Designing a nanobody against general stress protein 26 of Nocardia tenerifensis

Target, general stress protein 26: MTGVTELGDIAPSFVDLAHSIVWCTVSTTDAAGRPRSRILHPIWQWDGQELTGWILTGKTPPKVAQLAHSPYVAANYWAPTHDTCLAECTAEWVDDLATKTEQWERFRDTPPPLGYDPGGIGIPEWTGPESPSVSLLRLRPWRLRVLPGKDFLEGRPATSWRAT

Starting nanobody: QVQLVESGGGLVQAGGSLRLSCAASGRKFSRYTMAWFRQAPGKEREFVAAVYSSGITNYADSVKGRFTISRDNAKNTVFLQMNSLKPEDTAVYYCAAMLFGTNIRFSDKWNYWGQGTQVTVSS

Residues are numbered sequentially along each chain, not by an antibody scheme. The target site comprises a helix bearing Pro12, Val15, Asp16 and His19, a strand and loop from Ile43 to Gln49, and a helix and loop from Glu102 to Leu114. The nanobody's CDR1 loop meets the target's Glu102 and Glu105, CDR2 lies along Trp46 to Gln49, and CDR3 reaches all three segments. All structures and outcomes here are computational predictions, and none has been measured.

1. What does the CDR2 replacement Y52N do to the starting nanobody? It is predicted to destabilize the complex greatly. The binder's Tyr52 rests against the target's Trp46, Asp47 and Gly48, whereas the variant cannot be placed reliably. Asparagine is probably too small to cover that surface. The starting design remains the current lead.

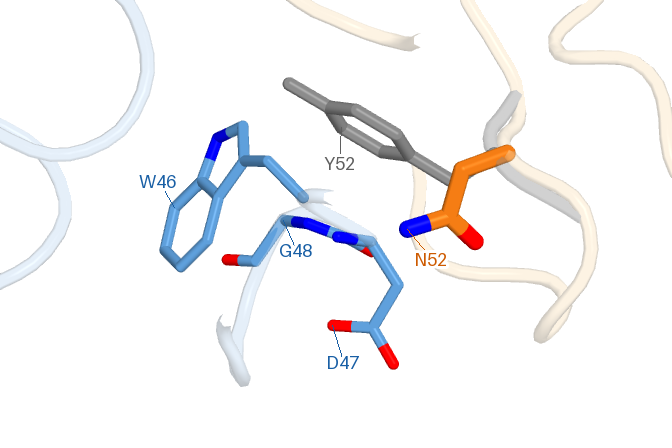
Y52N is laid onto the earlier pose, with the old side chain gray, the new one orange and target Trp46, Asp47 and Gly48 blue. In every panel, a dashed line is a polar contact in that particular model; a bond that most other predictions lack is treated as absent in the text.

2. How does S54R, also in CDR2, fare? A large destabilization is predicted, and serine stays. The binder's Ser54 sits against target Asp47 and hydrogen-bonds to its backbone. The variant has no dependable model, but arginine may be too long for this close approach, despite having the opposite charge to aspartate.

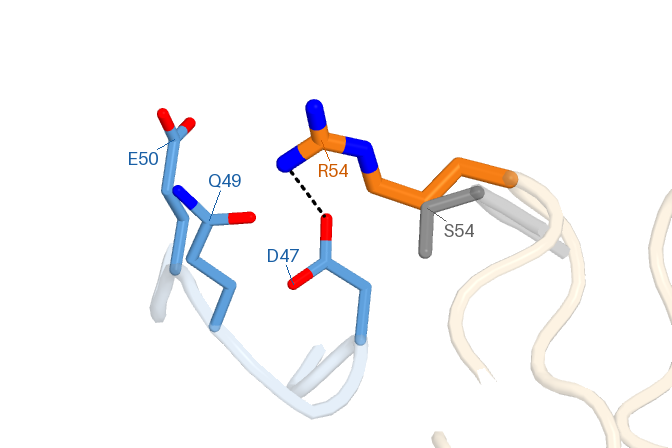
S54R is shown with target Asp47, Gln49 and Glu50.

3. What follows from F100T in CDR3? The complex is predicted to be far less stable, so the variant is dropped. The binder's Phe100 contacts target His19, Ile43, Arg106, Thr110 and Leu114, and its backbone hydrogen-bonds to that of target Trp46. No clear binding mode emerges with threonine, which presumably cannot span the space the ring fills.

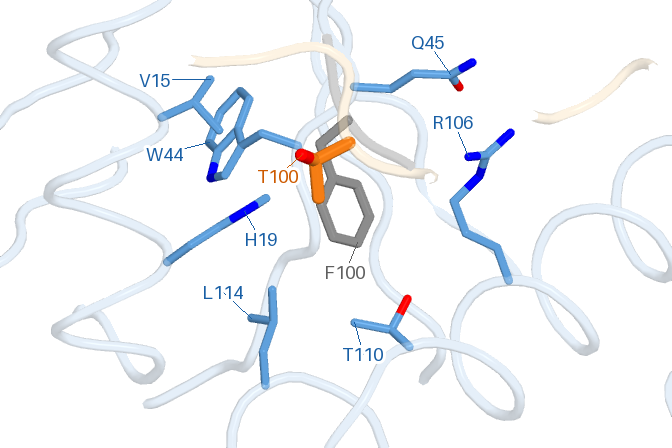
F100T is shown among target Val15, His19, Arg106, Thr110 and Leu114.

4. What happens when N103Y and K109H are made together in CDR3? The pair is predicted to destabilize the complex severely and is discarded. Target Asp16 originally takes a hydrogen bond from binder Asn103 and a salt bridge from binder Lys109, and the asparagine also touches target Pro12. Disturbing these contacts may be the cause, but the variant's position is uncertain and neither replacement can be blamed alone.

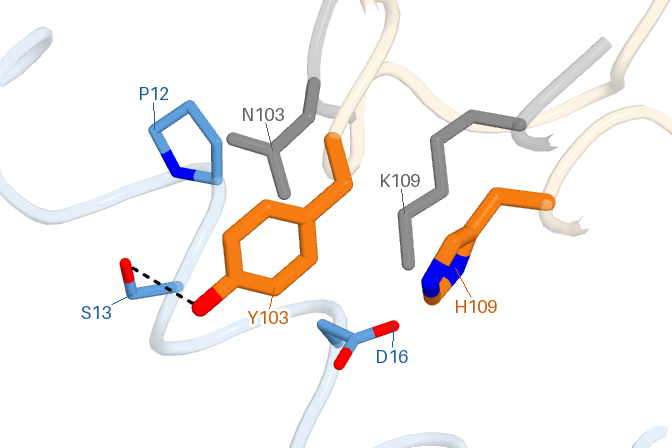
N103Y and K109H are shown with target Pro12, Ser13 and Asp16.

5. How does T102Y affect the same loop's fit? The prediction is a much less stable complex, leaving the current lead unchanged. The binder's Thr102 lies against target Val15 and hydrogen-bonds to target Asp16. A tyrosine ring could crowd this helix, although there is no trustworthy structure to confirm it.

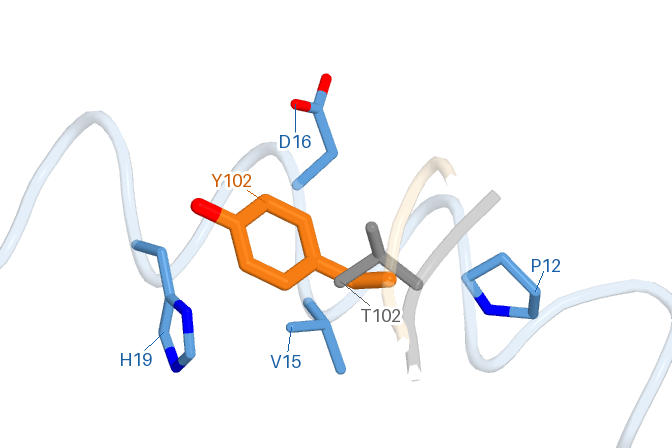
T102Y is shown with target Pro12, Val15, Asp16 and His19.

6. What is the effect of R31L in CDR1? Predicted stability is essentially unchanged, and arginine is kept. The binder's Arg31 touches target Glu102 and forms a salt bridge with Glu105, while leucine lies against both and against target Arg106. Elsewhere, binder Thr102 gains contact with target Pro12 and Trp46, binder Phe100 loses target Arg106, and binder Lys109 loses its salt bridge. The new packing plausibly offsets the losses.

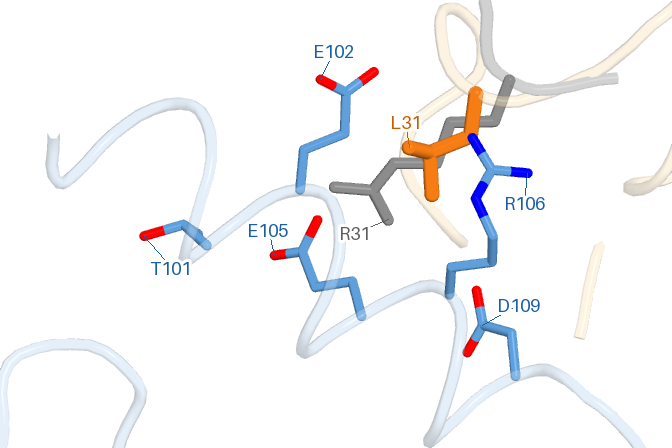
R31L is shown with target Glu102, Glu105, Arg106 and Asp109.

7. How does I56V in CDR2 compare? It is predicted to stabilize the complex and becomes the current lead. Valine, one carbon smaller, keeps isoleucine's contacts with target Gly48 and Gln49, while the backbone of binder Leu99 loses a hydrogen bond to target Arg106. These contacts do not explain the gain.

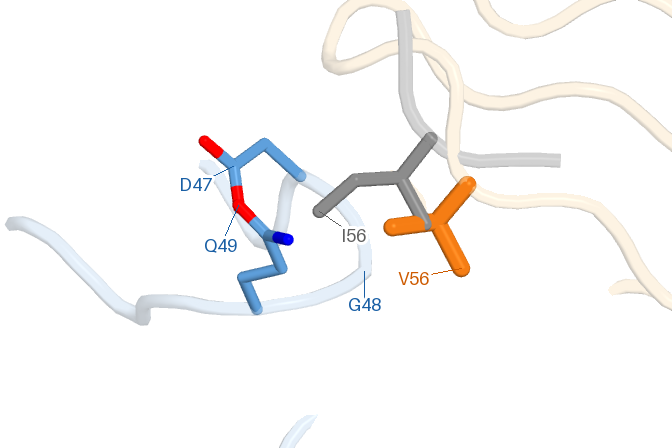
I56V is shown with target Asp47, Gly48 and Gln49.

8. What does F100D do with Val56 in place? It is predicted to destabilize the complex sharply and is rejected. The ring's contacts with target His19, Ile43, Arg106, Thr110 and Leu114 give way to no well-defined arrangement. With CDR3 as it stands, a short, charged side chain apparently cannot make up for the lost packing.

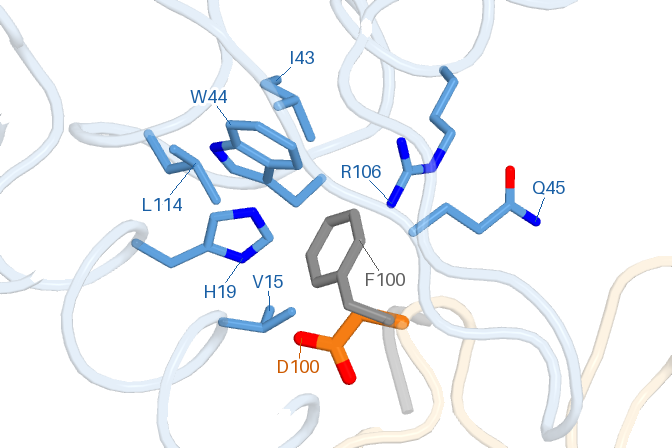
F100D is shown among target Val15, His19, Ile43, Arg106 and Leu114.

9. What comes of combining T102S and N103L? The complex is predicted to be more stable, and both join I56V in the current lead. At binder position 102, threonine presses on target Val15 and Asp16, whereas serine only grazes them and Pro12. At position 103, asparagine by now merely brushes target Pro12, whereas leucine settles against Pro12 and Asp16. Binder Tyr52 also gains a hydrogen bond to target Trp46. Nonpolar packing by leucine may help, but the two replacements share the credit.

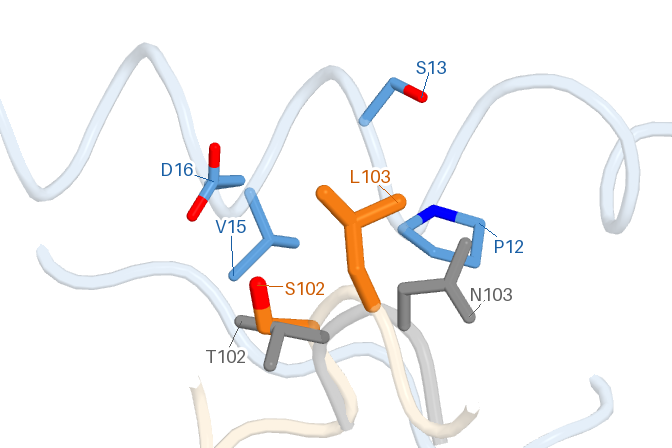
T102S and N103L are shown with target Pro12, Ser13, Val15 and Asp16.

10. How does F100D fare beside Ser102 and Leu103? Predicted stability holds about level, and phenylalanine is retained. Aspartate gives up most of the ring's contacts but keeps the backbone bond to target Trp46, touches Val15 and His19, and hydrogen-bonds to His19. Binder Ser102 gains packing against target Val15 and Asp16, while binder Ser54 loses contact with target Gln49 and binder Leu99 loses a backbone hydrogen bond to target Gln45. The contrast with variant 8 suggests that the new neighbours permit an alternative fit.

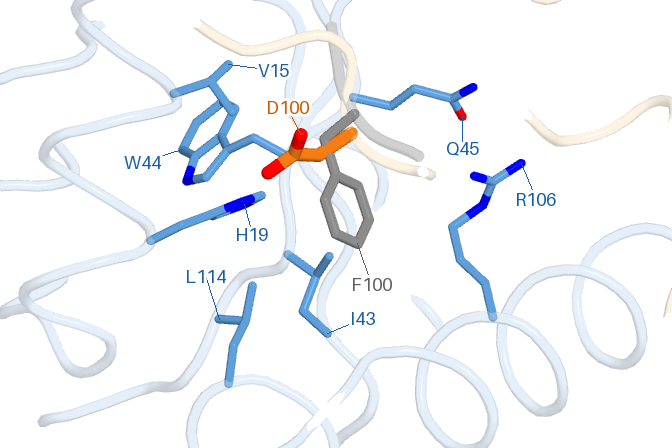
F100D is shown with target Val15, His19, Ile43, Gln45 and Leu114.

11. What do L103R and K109Y do together? A large loss of stability is predicted, so neither is adopted. Both new side chains touch target Asp16, but arginine lacks leucine's contact with target Pro12, and tyrosine cannot form lysine's salt bridge. Either loss, or both, could be responsible.

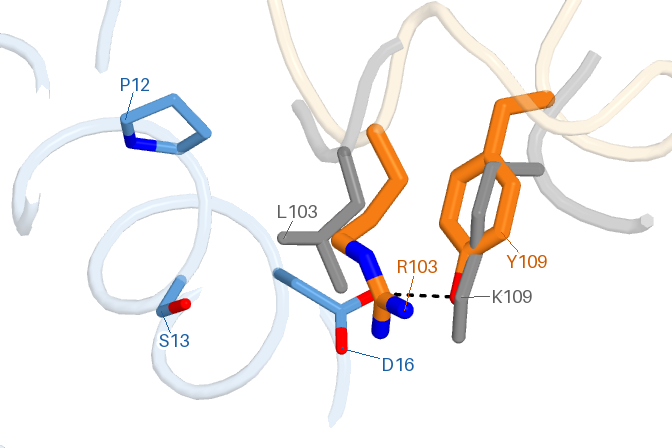
L103R and K109Y are shown with target Pro12, Ser13 and Asp16.

12. What about K109H alone? It is predicted to destabilize the complex greatly, and lysine stays. Histidine, usually uncharged, offers target Asp16 a hydrogen bond in place of packing and a salt bridge. Binder Arg31 also loses its salt bridge to target Glu105, and binder Tyr52 its hydrogen bond to target Trp46. Lysine's reach and charge seem to matter, though variant 6 loses the Asp16 bridge at no net cost, so that bond may not be the whole explanation.

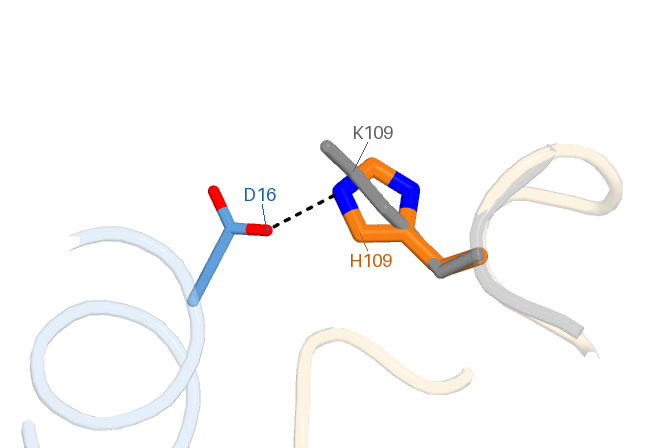
K109H is shown with target Asp16.

13. How does the complex respond to Y52H? It is predicted to become far less stable, and the variant is set aside. Binder Tyr52 covers target Trp46, Asp47 and Gly48 and hydrogen-bonds to the tryptophan, while the histidine variant finds no convincing placement. Together with Y52N, this suggests that smaller polar side chains cannot stand in for tyrosine's broad ring.

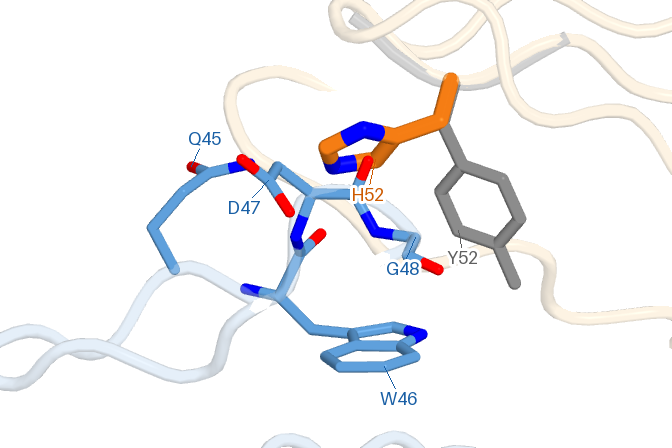
Y52H is laid onto the earlier pose beside target Gln45, Trp46, Asp47 and Gly48.

14. What does S53A change in CDR2? It is predicted to destabilize the complex and is not kept. Binder Ser53 skims target Gln45 and Asp47, whereas alanine makes no lasting contact. Binder Ser54 loses target Gln49, although binder Arg31 gains a salt bridge to target Asp109. The hydroxyl may help position the loop.

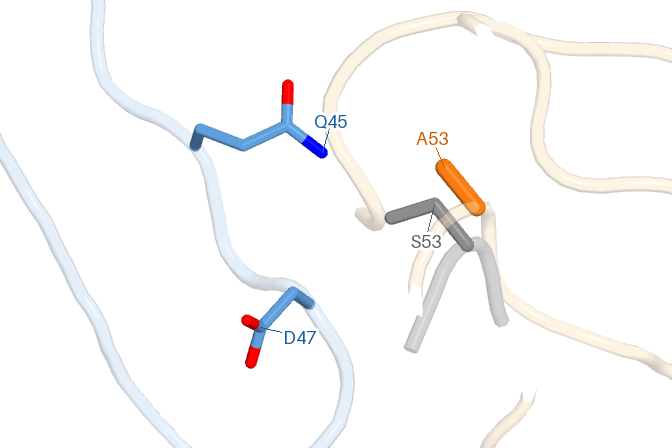
S53A is shown with target Gln45 and Asp47.

15. Where does F100Q leave the complex? The prediction is severe destabilization, so phenylalanine remains. Its packing between target His19, Ile43, Arg106, Thr110 and Leu114 has no reliably modelled counterpart with glutamine. The tolerance for aspartate in this same background evidently does not extend to every polar residue.

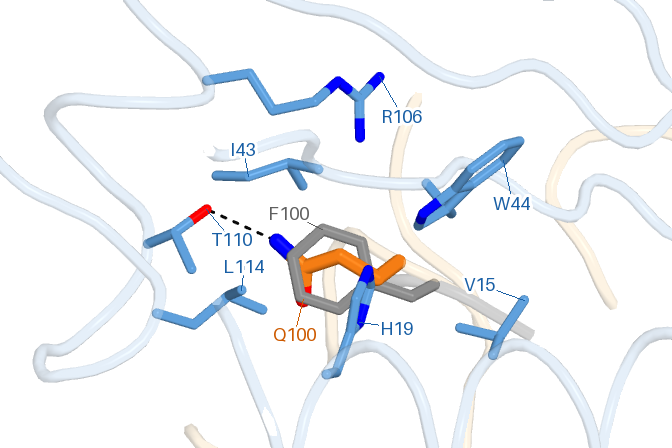
F100Q is shown among target His19, Ile43, Arg106, Thr110 and Leu114.

16. What results from S53T? This variant is predicted to stabilize the complex and takes over as the current lead. Like serine, threonine only lightly touches target Gln45 and Asp47. Binder Arg31 gains contact with target Arg106, and binder Tyr52 loses its hydrogen bond to target Trp46. The contacts offer no clear reason, though keeping the hydroxyl while adding a branch might steady CDR2.

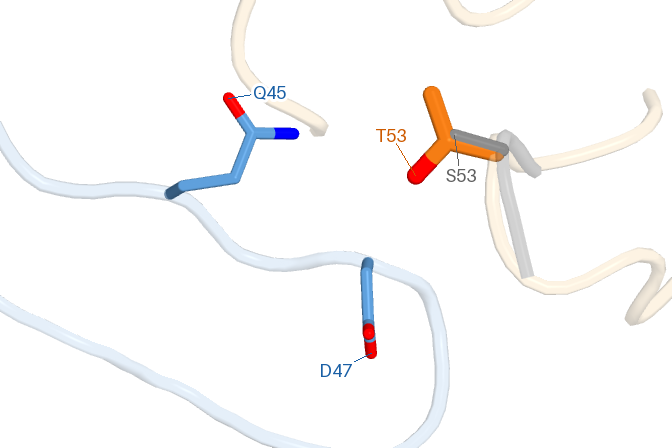
S53T is shown with target Gln45 and Asp47.

17. What does L99G do in CDR3? It is predicted to destabilize the complex strongly, and leucine is kept. Binder Leu99 hydrogen-bonds to target Gln45 through its backbone, as glycine could in principle, yet the variant has no assured position on the target. Glycine's flexibility may loosen the loop that presents binder Phe100.

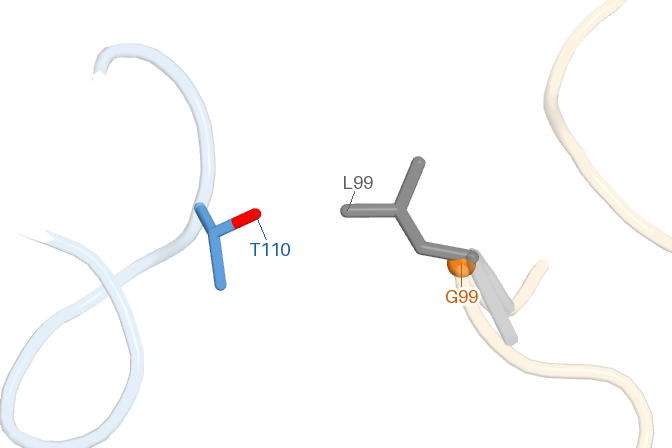
L99G is laid onto the earlier pose near target Thr110.

The best design overall is variant 16, which carries S53T, I56V, T102S and N103L and is predicted to form a far more stable complex than the starting nanobody.

Final nanobody: QVQLVESGGGLVQAGGSLRLSCAASGRKFSRYTMAWFRQAPGKEREFVAAVYTSGVTNYADSVKGRFTISRDNAKNTVFLQMNSLKPEDTAVYYCAAMLFGSLIRFSDKWNYWGQGTQVTVSS

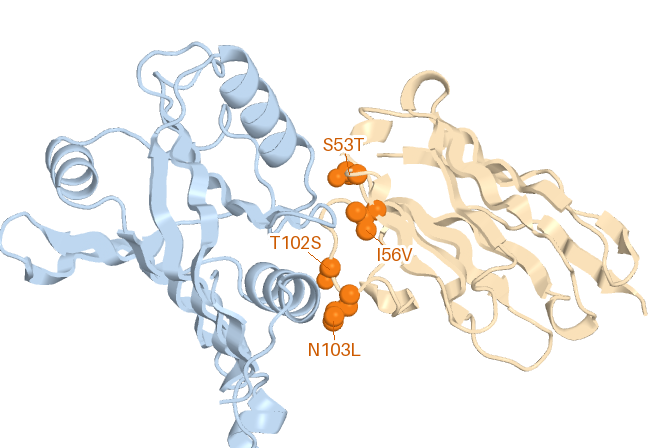
The final complex is shown with the target pale blue, the binder pale orange and the side chains that differ from the start as orange spheres.

In the binder's CDR2, the predictions favor tyrosine at 52 against target Trp46 to Gly48, small hydroxyl side chains in Thr53 and Ser54, and a compact valine at 56. In CDR3, they favor Leu99, the Phe100 ring among target His19, Ile43, Thr110 and Leu114, small Ser102 paired with nonpolar Leu103 near target Pro12, and positively charged Lys109 opposite target Asp16. Binder Arg31 finishes in salt bridges with target Glu102, Glu105 and Asp109, though leucine does about as well in the starting background.

The predictions argue against smaller polar residues at binder position 52, alanine at 53, arginine at 54, glycine at 99, a bulky ring at 102 and giving up Lys109. Polar replacements for Phe100 are also disfavored, except for aspartate beside Ser102 and Leu103, so a replacement is best judged together with its neighbours.